Tuning a nanobody against a small bacterial protein

The target is a bacterial cytoplasmic protein, or possibly one domain of it.

Target sequence: MPTQPLDPLTAREHTSRHRDALEASALCGCFYCLTTFPPTEIQEWWDDETTAVCPHCGVDAIIGDSVVALTPEFLKAMQAYWFQD

The binder is a 124-residue nanobody that starts as: QVKLEESGGGSVQTGGSLRLTCAASGRTDSLEIMGWFRQAPGKEREFVSGIGLNGDRTGYADSVKGRFTISRDNAKNTVDLQMNSLKPEDTAIYYCAANVAFFISGREELYKYWGQGTQVTVSS

The predicted pose of the binder on its target:
Amino acid sequence: MPTQPLDPLTAREHTSRHRDALEASALCGCFYCLTTFPPTEIQEWWDDETTAVCPHCGVDAIIGDSVVALTPEFLKAMQAYWFQD
Amino acid sequence: QVKLEESGGGSVQTGGSLRLTCAASGRTDSLEIMGWFRQAPGKEREFVSGIGLNGDRTGYADSVKGRFTISRDNAKNTVDLQMNSLKPEDTAIYYCAANVAFFISGREELYKYWGQGTQVTVSS
Repeated sequence: MPTQPLDPLTAREHTSRHRDALEASALCGCFYCLTTFPPTEIQEWWDDETTAVCPHCGVDAIIGDSVVALTPEFLKAMQAYWFQD
Repeated sequence: QVKLEESGGGSVQTGGSLRLTCAASGRTDSLEIMGWFRQAPGKEREFVSGIGLNGDRTGYADSVKGRFTISRDNAKNTVDLQMNSLKPEDTAIYYCAANVAFFISGREELYKYWGQGTQVTVSS
């Protein structure tokens, strides 16, 4: 088990202007719609082509596995923190 | 508890420019995202642009990339949309939208607050 899991607030720093981290990843995950996909599926980029838009739901809520273990539990925790009132 | 007011709309010829401003008032300290949607006659409202108020992200619909620029002034609680190289297809009512969520979306149901809209008309 990791001794210091990545909390959602700290993870936010990895959700924009992050193309290098996504391209270094094997998988990316969207924490709005909870899908995972290789970075090659990303078709739309914002912030001068540096921030990914989810190819499944269109929200810029993507993080890559180069910076965090992309477990279903992590993605659900991110979704709850950022999108559930 | 948040009020959004658009200004800067009007009529221009193809190739012209307009600058829209959205002013937020009320309890604005919780807002994280502001942006613009537009609705042409007979069409669904569509995403135009969005900006994170902490400066970490901007987004543009493909149809406006390279022509429109969104910017913010947090001291004034305003967001501007500079619209250059306007086309007749840009004719629409432009709505300011805002949300407490941190992420930009083209999905209008993610936006909690809306202005009344300002008309932009581009003639050929």

The site is mostly loops, where the target presents acidic Glu44, Asp47 and Asp60, basic Arg17, and aromatic Phe31, Tyr32 and Trp46. Its helices add Arg12, Trp82 and Phe83. The nanobody meets this surface with its CDR2 and CDR3 loops and part of its framework. Numbering runs sequentially along each chain.

All structures and binding effects here are computed, and none has been measured. Each step makes substitutions in the binder and is compared with the parent sequence, the best design so far.

Problem: Would dropping Ile104→His from consideration mean missing a better binder?

Solution: No, predicted binding declines sharply. In CDR3, Ile104 rests against target Trp46 while its backbone hydrogen-bonds to target Asp60. The variant cannot be placed reliably, perhaps because a polar ring suits this hydrophobic contact poorly.

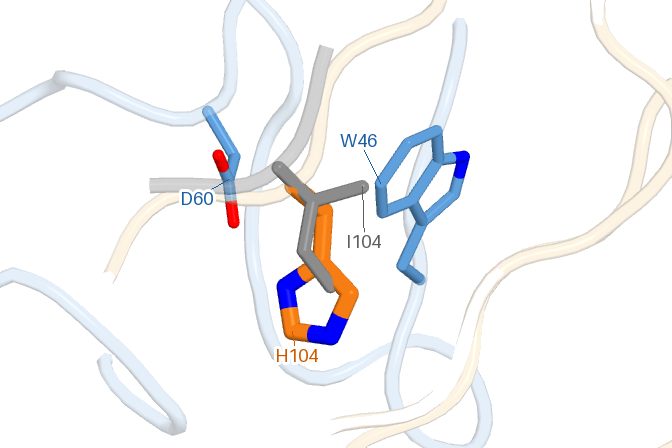
Ile104→His beside target Trp46 and Asp60, with the old side chain gray, the new one orange and target residues blue. Here and below, any dashes link polar atoms that lie close in one sampled model; the text counts only contacts that most of the models share.

Problem: Is Asp56→Arg/Phe102→Trp/Phe103→Met affinity-enhancing, affinity-reducing or neutral?

Solution: Affinity-reducing, by prediction. In CDR3, Trp102 keeps target Trp82 but loses Arg12, and Met103 gives up the phenylalanine's contacts with target Thr15, Ala61 and Trp82. Thinner packing may be responsible, though no substitution is isolated.

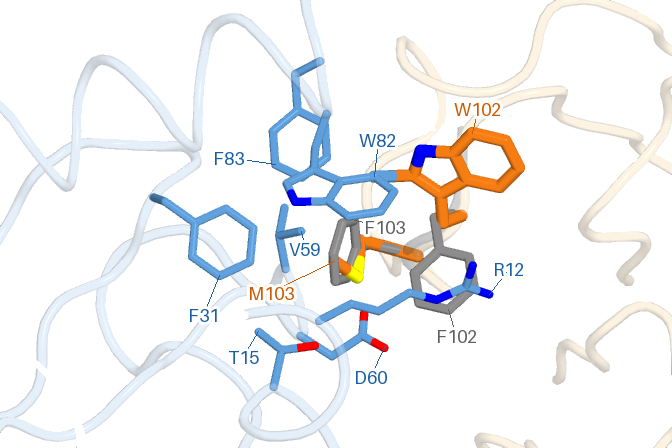
Phe103→Met and Phe102→Trp among target Arg12, Phe31, Trp82 and Phe83.

Problem: Would Arg57→Glu/Gly59→Ser/Phe102→Tyr bind better or worse than the parent sequence?

Solution: Far worse in the prediction, with no dependable bound structure. In CDR2, Arg57 forms a salt bridge with target Asp60, so glutamate plausibly turns attraction into repulsion. The other substitutions may also contribute.

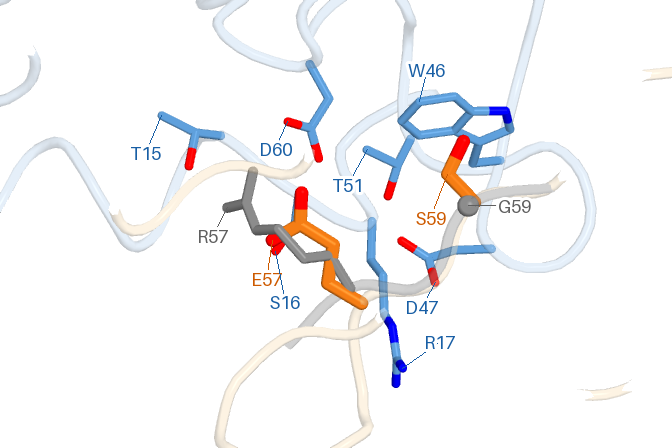
Arg57→Glu and Gly59→Ser, laid onto the parent's pose near target Trp46, Asp47 and Asp60.

Problem: Is Gly59→Asp an improvement or a regression?

Solution: A large predicted regression, leaving the binding mode uncertain. Gly59, in CDR2, only grazes target Trp46. There may be little room for a side chain beside that ring.

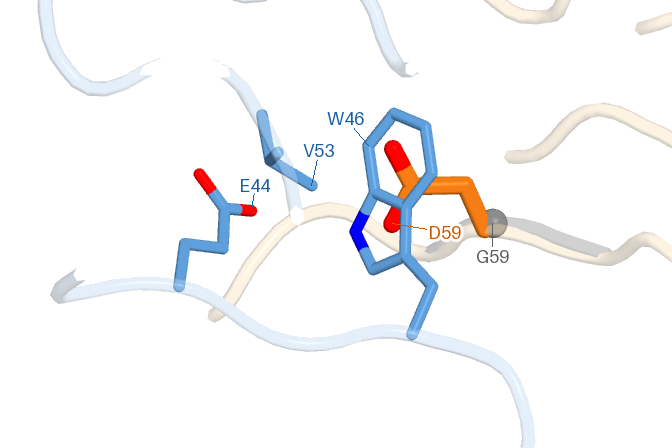
Gly59→Asp, laid onto the parent's pose near target Glu44, Trp46 and Val53.

Problem: Is Phe103→Trp/Arg107→Trp predicted to improve on the parent sequence?

Solution: No, predicted binding goes backward. Trp103 keeps most of the phenylalanine's neighbours but loses target Thr15, while CDR3 position 107 moves from target Tyr32 to Cys57. Binder Arg57 also loses its hydrogen bond to target Thr15, suggesting that the bulkier rings disturb the fit.

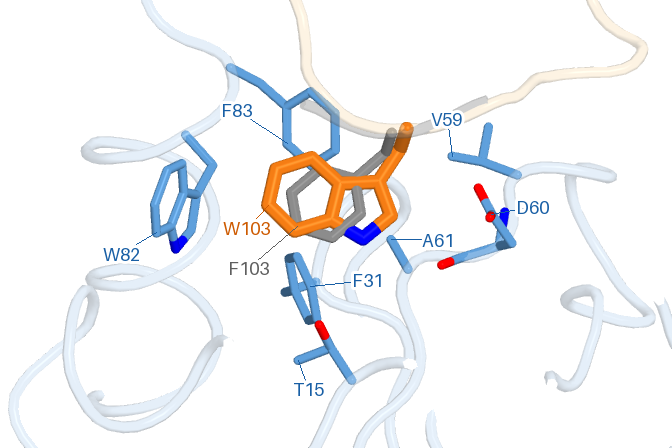
Phe103→Trp among target Thr15, Phe31, Asp60, Trp82 and Phe83.

Problem: How does Asp56→Gly/Gly59→Tyr affect the bound state?

Solution: It is predicted to be strongly destabilised, and no clear arrangement emerges. Asp56 hydrogen-bonds to target Ser16 through its backbone. Glycine there may loosen CDR2, while tyrosine at 59 may crowd target Trp46.

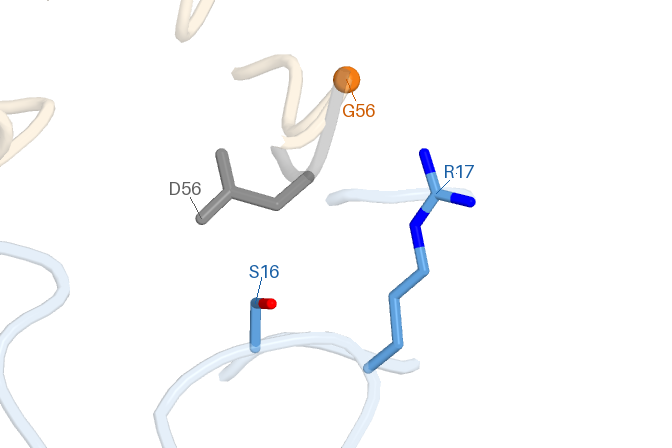
Asp56→Gly, laid onto the parent's pose near target Ser16 and Arg17.

Problem: Would passing over Asp56→Glu/Gly59→Trp/Ser105→Tyr mean missing a better binder?

Solution: No, computed binding falls steeply, without a trustworthy structure. Ser105, in CDR3, only brushes target Gly58 and Val59. Large rings replace two small residues close to the target, so crowding is a reasonable guess.

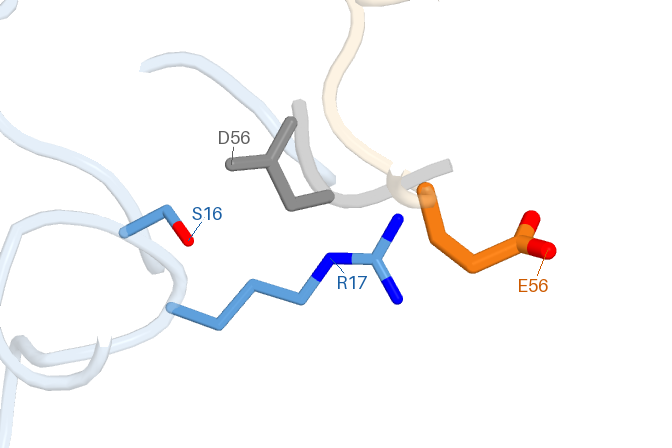
Asp56→Glu, laid onto the parent's pose near target Ser16 and Arg17.

Problem: Does Asp56→Trp/Arg57→His/Ile104→Lys enhance affinity, reduce it or leave it alone?

Solution: It greatly reduces predicted affinity, and the nanobody finds no convincing placement. The step removes the arginine that pairs with target Asp60 and puts a charge where isoleucine meets target Trp46. Either could be costly.

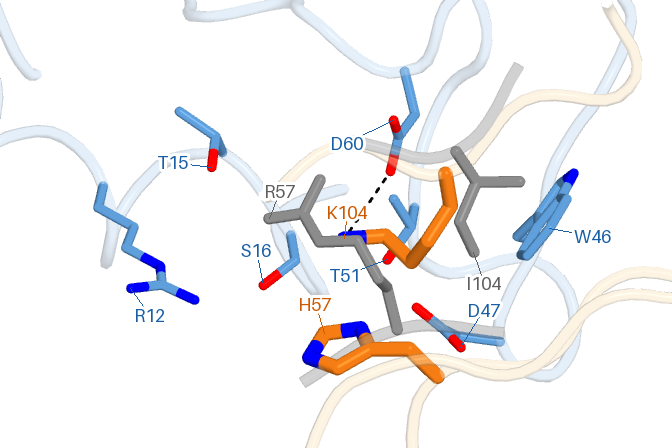
Ile104→Lys and Arg57→His near target Thr15, Trp46, Asp47 and Asp60.

Problem: Would Asp56→Arg/Ser105→Ala bind better or worse?

Solution: Better, by prediction, and it becomes the parent sequence. The Ala105 backbone hydrogen-bonds to target Asp60, and binder Arg57 gains a salt bridge with target Asp47. These gains may outweigh the costs: Arg56 sits near the like charge of target Arg17, and binder Phe102 loses target Trp82. Neither substitution can claim the credit alone.

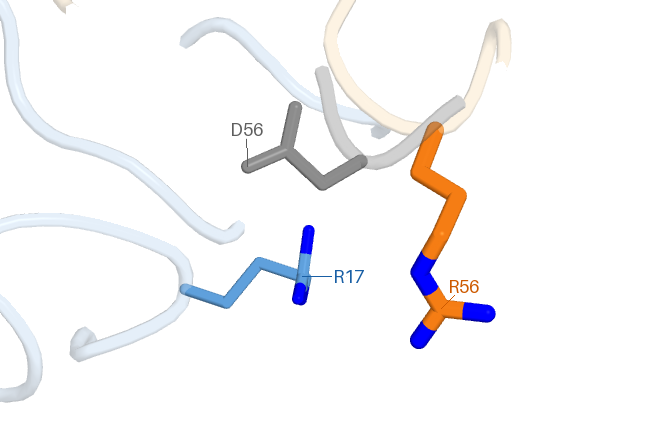
Asp56→Arg beside target Arg17, with the old binder laid onto the new pose.

Problem: For binding, is Gly106→Lys an improvement or a regression?

Solution: A large predicted improvement, and it is carried forward. Glycine at this CDR3 position hardly reaches target Trp46. Lysine lies against that ring, forms a salt bridge with target Glu44 and makes a backbone hydrogen bond to target Gly58. Its hydrocarbon stem and positive tip seem well matched to an aromatic residue beside an acid. Binder Arg57 also trades target Asp47 for hydrogen bonds to Thr15 and Asp60.

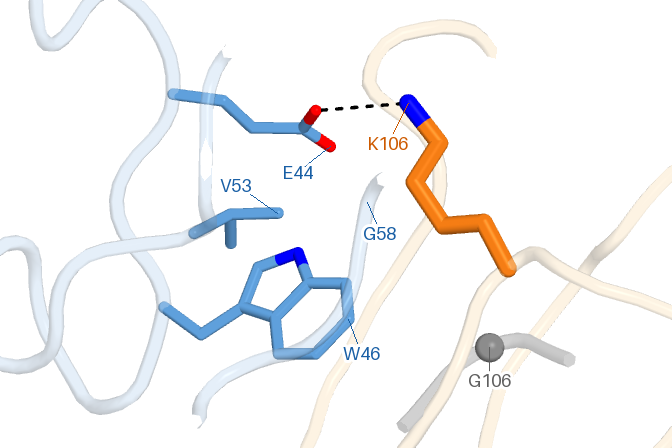
Gly106→Lys with target Glu44, Trp46, Val53 and Gly58.

Problem: Is Gly59→Pro/Arg107→Lys expected to improve on the parent sequence?

Solution: No, it is a major predicted setback. Lys107 touches target Cys57, as the parent's arginine now does, and Pro59 presses against target Trp46. However, binder Arg57 loses its hydrogen bonds to target Thr15 and Asp60, possibly because rigid proline reshapes CDR2.

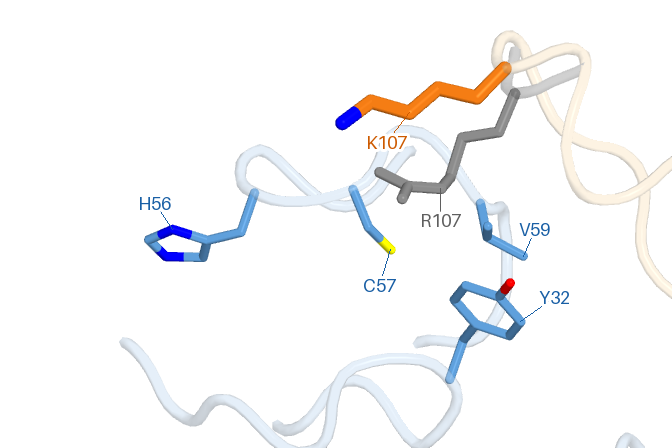
Arg107→Lys near target Tyr32, His56, Cys57 and Val59.

Problem: What does Gly55→Ser/Arg56→Asp/Phe102→Tyr do to the bound state?

Solution: The modelled bound state is stabilised, giving a new parent sequence. The restored Asp56 lies against target Arg17 and forms a salt bridge with it. Tyr102 contacts target Arg12 and Trp82, as the parent's phenylalanine does, and Ser55 makes no lasting contact. Charge pairing is the likeliest explanation, though it is not tested separately.

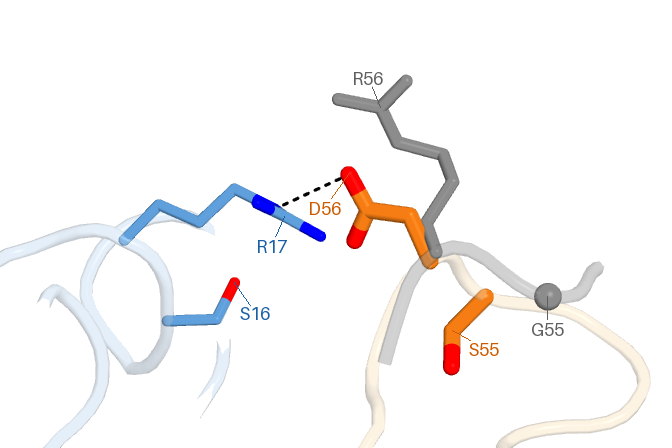
Arg56→Asp and Gly55→Ser beside target Ser16 and Arg17.

Problem: Would leaving out Asp56→Ser/Phe103→Leu/Ala105→Glu mean missing a better binder?

Solution: No, predicted binding is much weaker, with no reliable complex. Serine cannot keep the salt bridge to target Arg17, leucine removes an aromatic ring, and glutamate may bring negative charge near target Asp60.

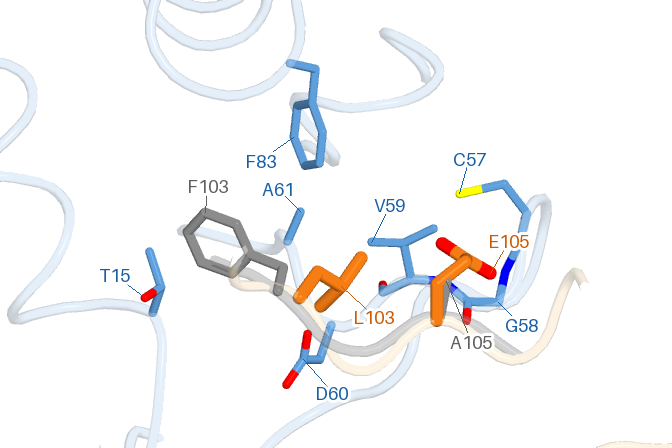
Phe103→Leu and Ala105→Glu, laid onto the parent's pose near target Gly58, Val59, Asp60 and Phe83.

Problem: Does Gly59→Pro/Ile104→Val count as affinity-enhancing, affinity-reducing or neutral?

Solution: Strongly affinity-reducing, as computed. Val104 preserves the contacts with target Trp46 and Asp60. On either side of Pro59, though, binder Thr58 and Tyr60 lose hydrogen bonds to target Asp47 and Trp46 respectively. This again suggests that proline distorts the backbone.

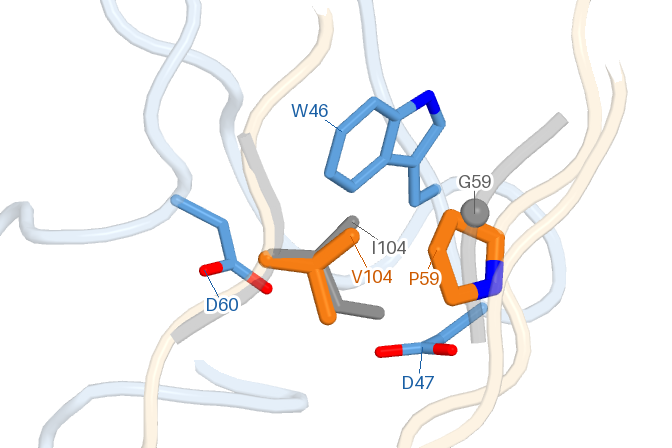
Ile104→Val and Gly59→Pro with target Trp46, Asp47 and Asp60.

Problem: Would Phe103→Arg bind better or worse than the parent sequence?

Solution: Worse, in the prediction. Arginine adds hydrogen bonds to target Thr15 and Asp60 but loses Trp82, and binder Arg57 gives up its own hydrogen bonds to the first two. The new bonds apparently just replace old ones, while a charge enters a largely aromatic pocket.

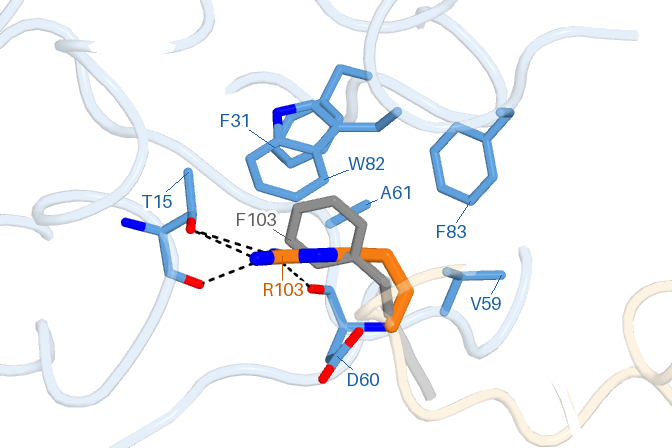
Phe103→Arg among target Thr15, Phe31, Asp60, Trp82 and Phe83.

Problem: Is Arg57→Met/Tyr102→Arg/Ile104→Val an improvement or a regression?

Solution: A severe predicted regression. Met57 cannot keep the arginine's polar bonds to target Thr15 and Asp60. Arg102 takes up those partners, but leaves target Trp82 and sits near positive Arg12, while Val104 loses target Trp46. The damage may be shared.

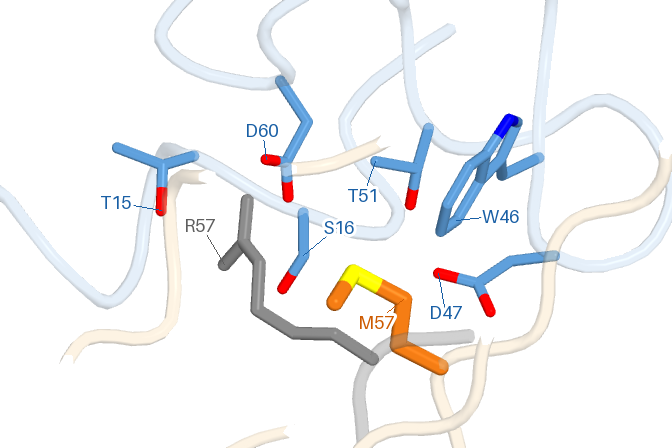
Arg57→Met near target Thr15, Trp46, Asp47 and Asp60.

Problem: Is Phe103→Leu predicted to be an improvement?

Solution: No, predicted binding is roughly equal, and the parent sequence stays. Leucine keeps target Phe31, Ala61 and Phe83 and adds Val59, while losing Thr15, Asp60 and Trp82. New contacts, including binder Tyr102 with target Thr15 and binder Leu110 with target Phe83, may compensate. Leucine alone therefore does not explain the earlier result with Asp56→Ser and Ala105→Glu.

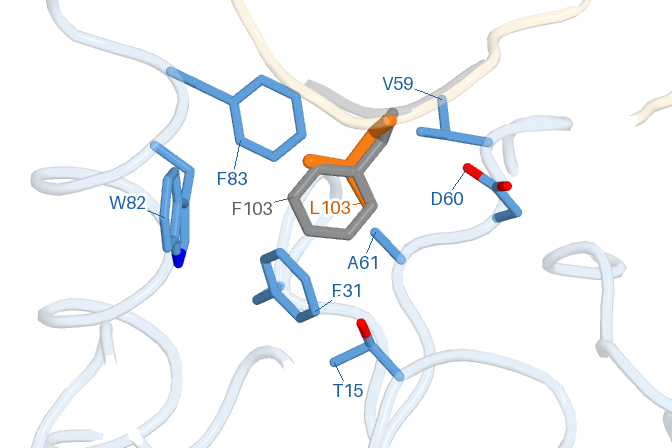
Phe103→Leu among target Phe31, Val59, Ala61, Trp82 and Phe83.

Problem: How does Tyr102→Phe/Lys106→Gly affect the bound state?

Solution: It is predicted to be destabilised. Gly106 forfeits the lysine's contacts with target Glu44 and Gly58 and only skims Trp46, while Phe102 loses target Trp82. This supports the value of lysine, although both reversions could matter.

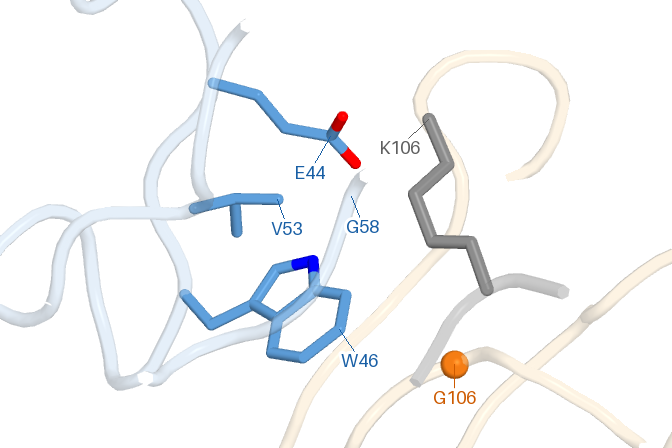
Lys106→Gly with target Glu44, Trp46, Val53 and Gly58.

The best design carries Gly55→Ser/Phe102→Tyr/Ser105→Ala/Gly106→Lys. It is predicted to bind far better than the start, with a confidently modelled interface.

Final sequence: QVKLEESGGGSVQTGGSLRLTCAASGRTDSLEIMGWFRQAPGKEREFVSGIGLNSDRTGYADSVKGRFTISRDNAKNTVDLQMNSLKPEDTAIYYCAANVAYFIAKREELYKYWGQGTQVTVSS

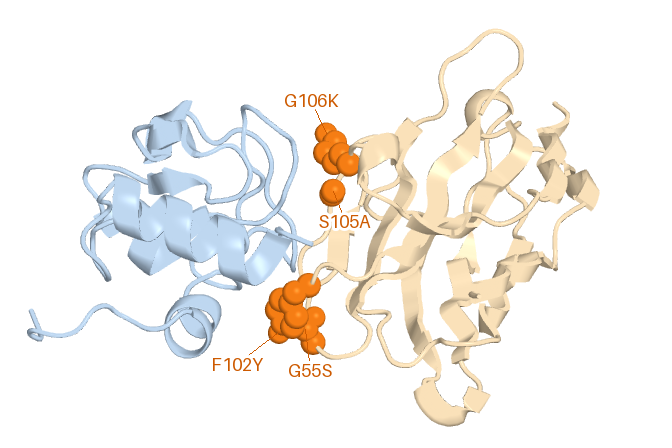
The final complex, with the target pale blue, the binder pale orange and side chains that differ from the start as orange spheres.

The predictions favor a binder that answers this target's charges: Asp56 for target Arg17, Arg57 for target Asp60, and Lys106, the clearest single gain, for target Glu44 and Trp46. They also favor hydrophobic packing from CDR3, with Ile104 against target Trp46, an aromatic ring at 102 against target Arg12 and Trp82, and phenylalanine or leucine at 103 against target Phe31 and Phe83.

Binder position 105 appears to suit a small residue such as alanine, and 59 is best left as glycine, since every variant replacing it fares far worse, although only aspartate is tested alone. The predictions also argue against arginine at 103, polar or charged side chains at 104, and combinations that remove Arg57.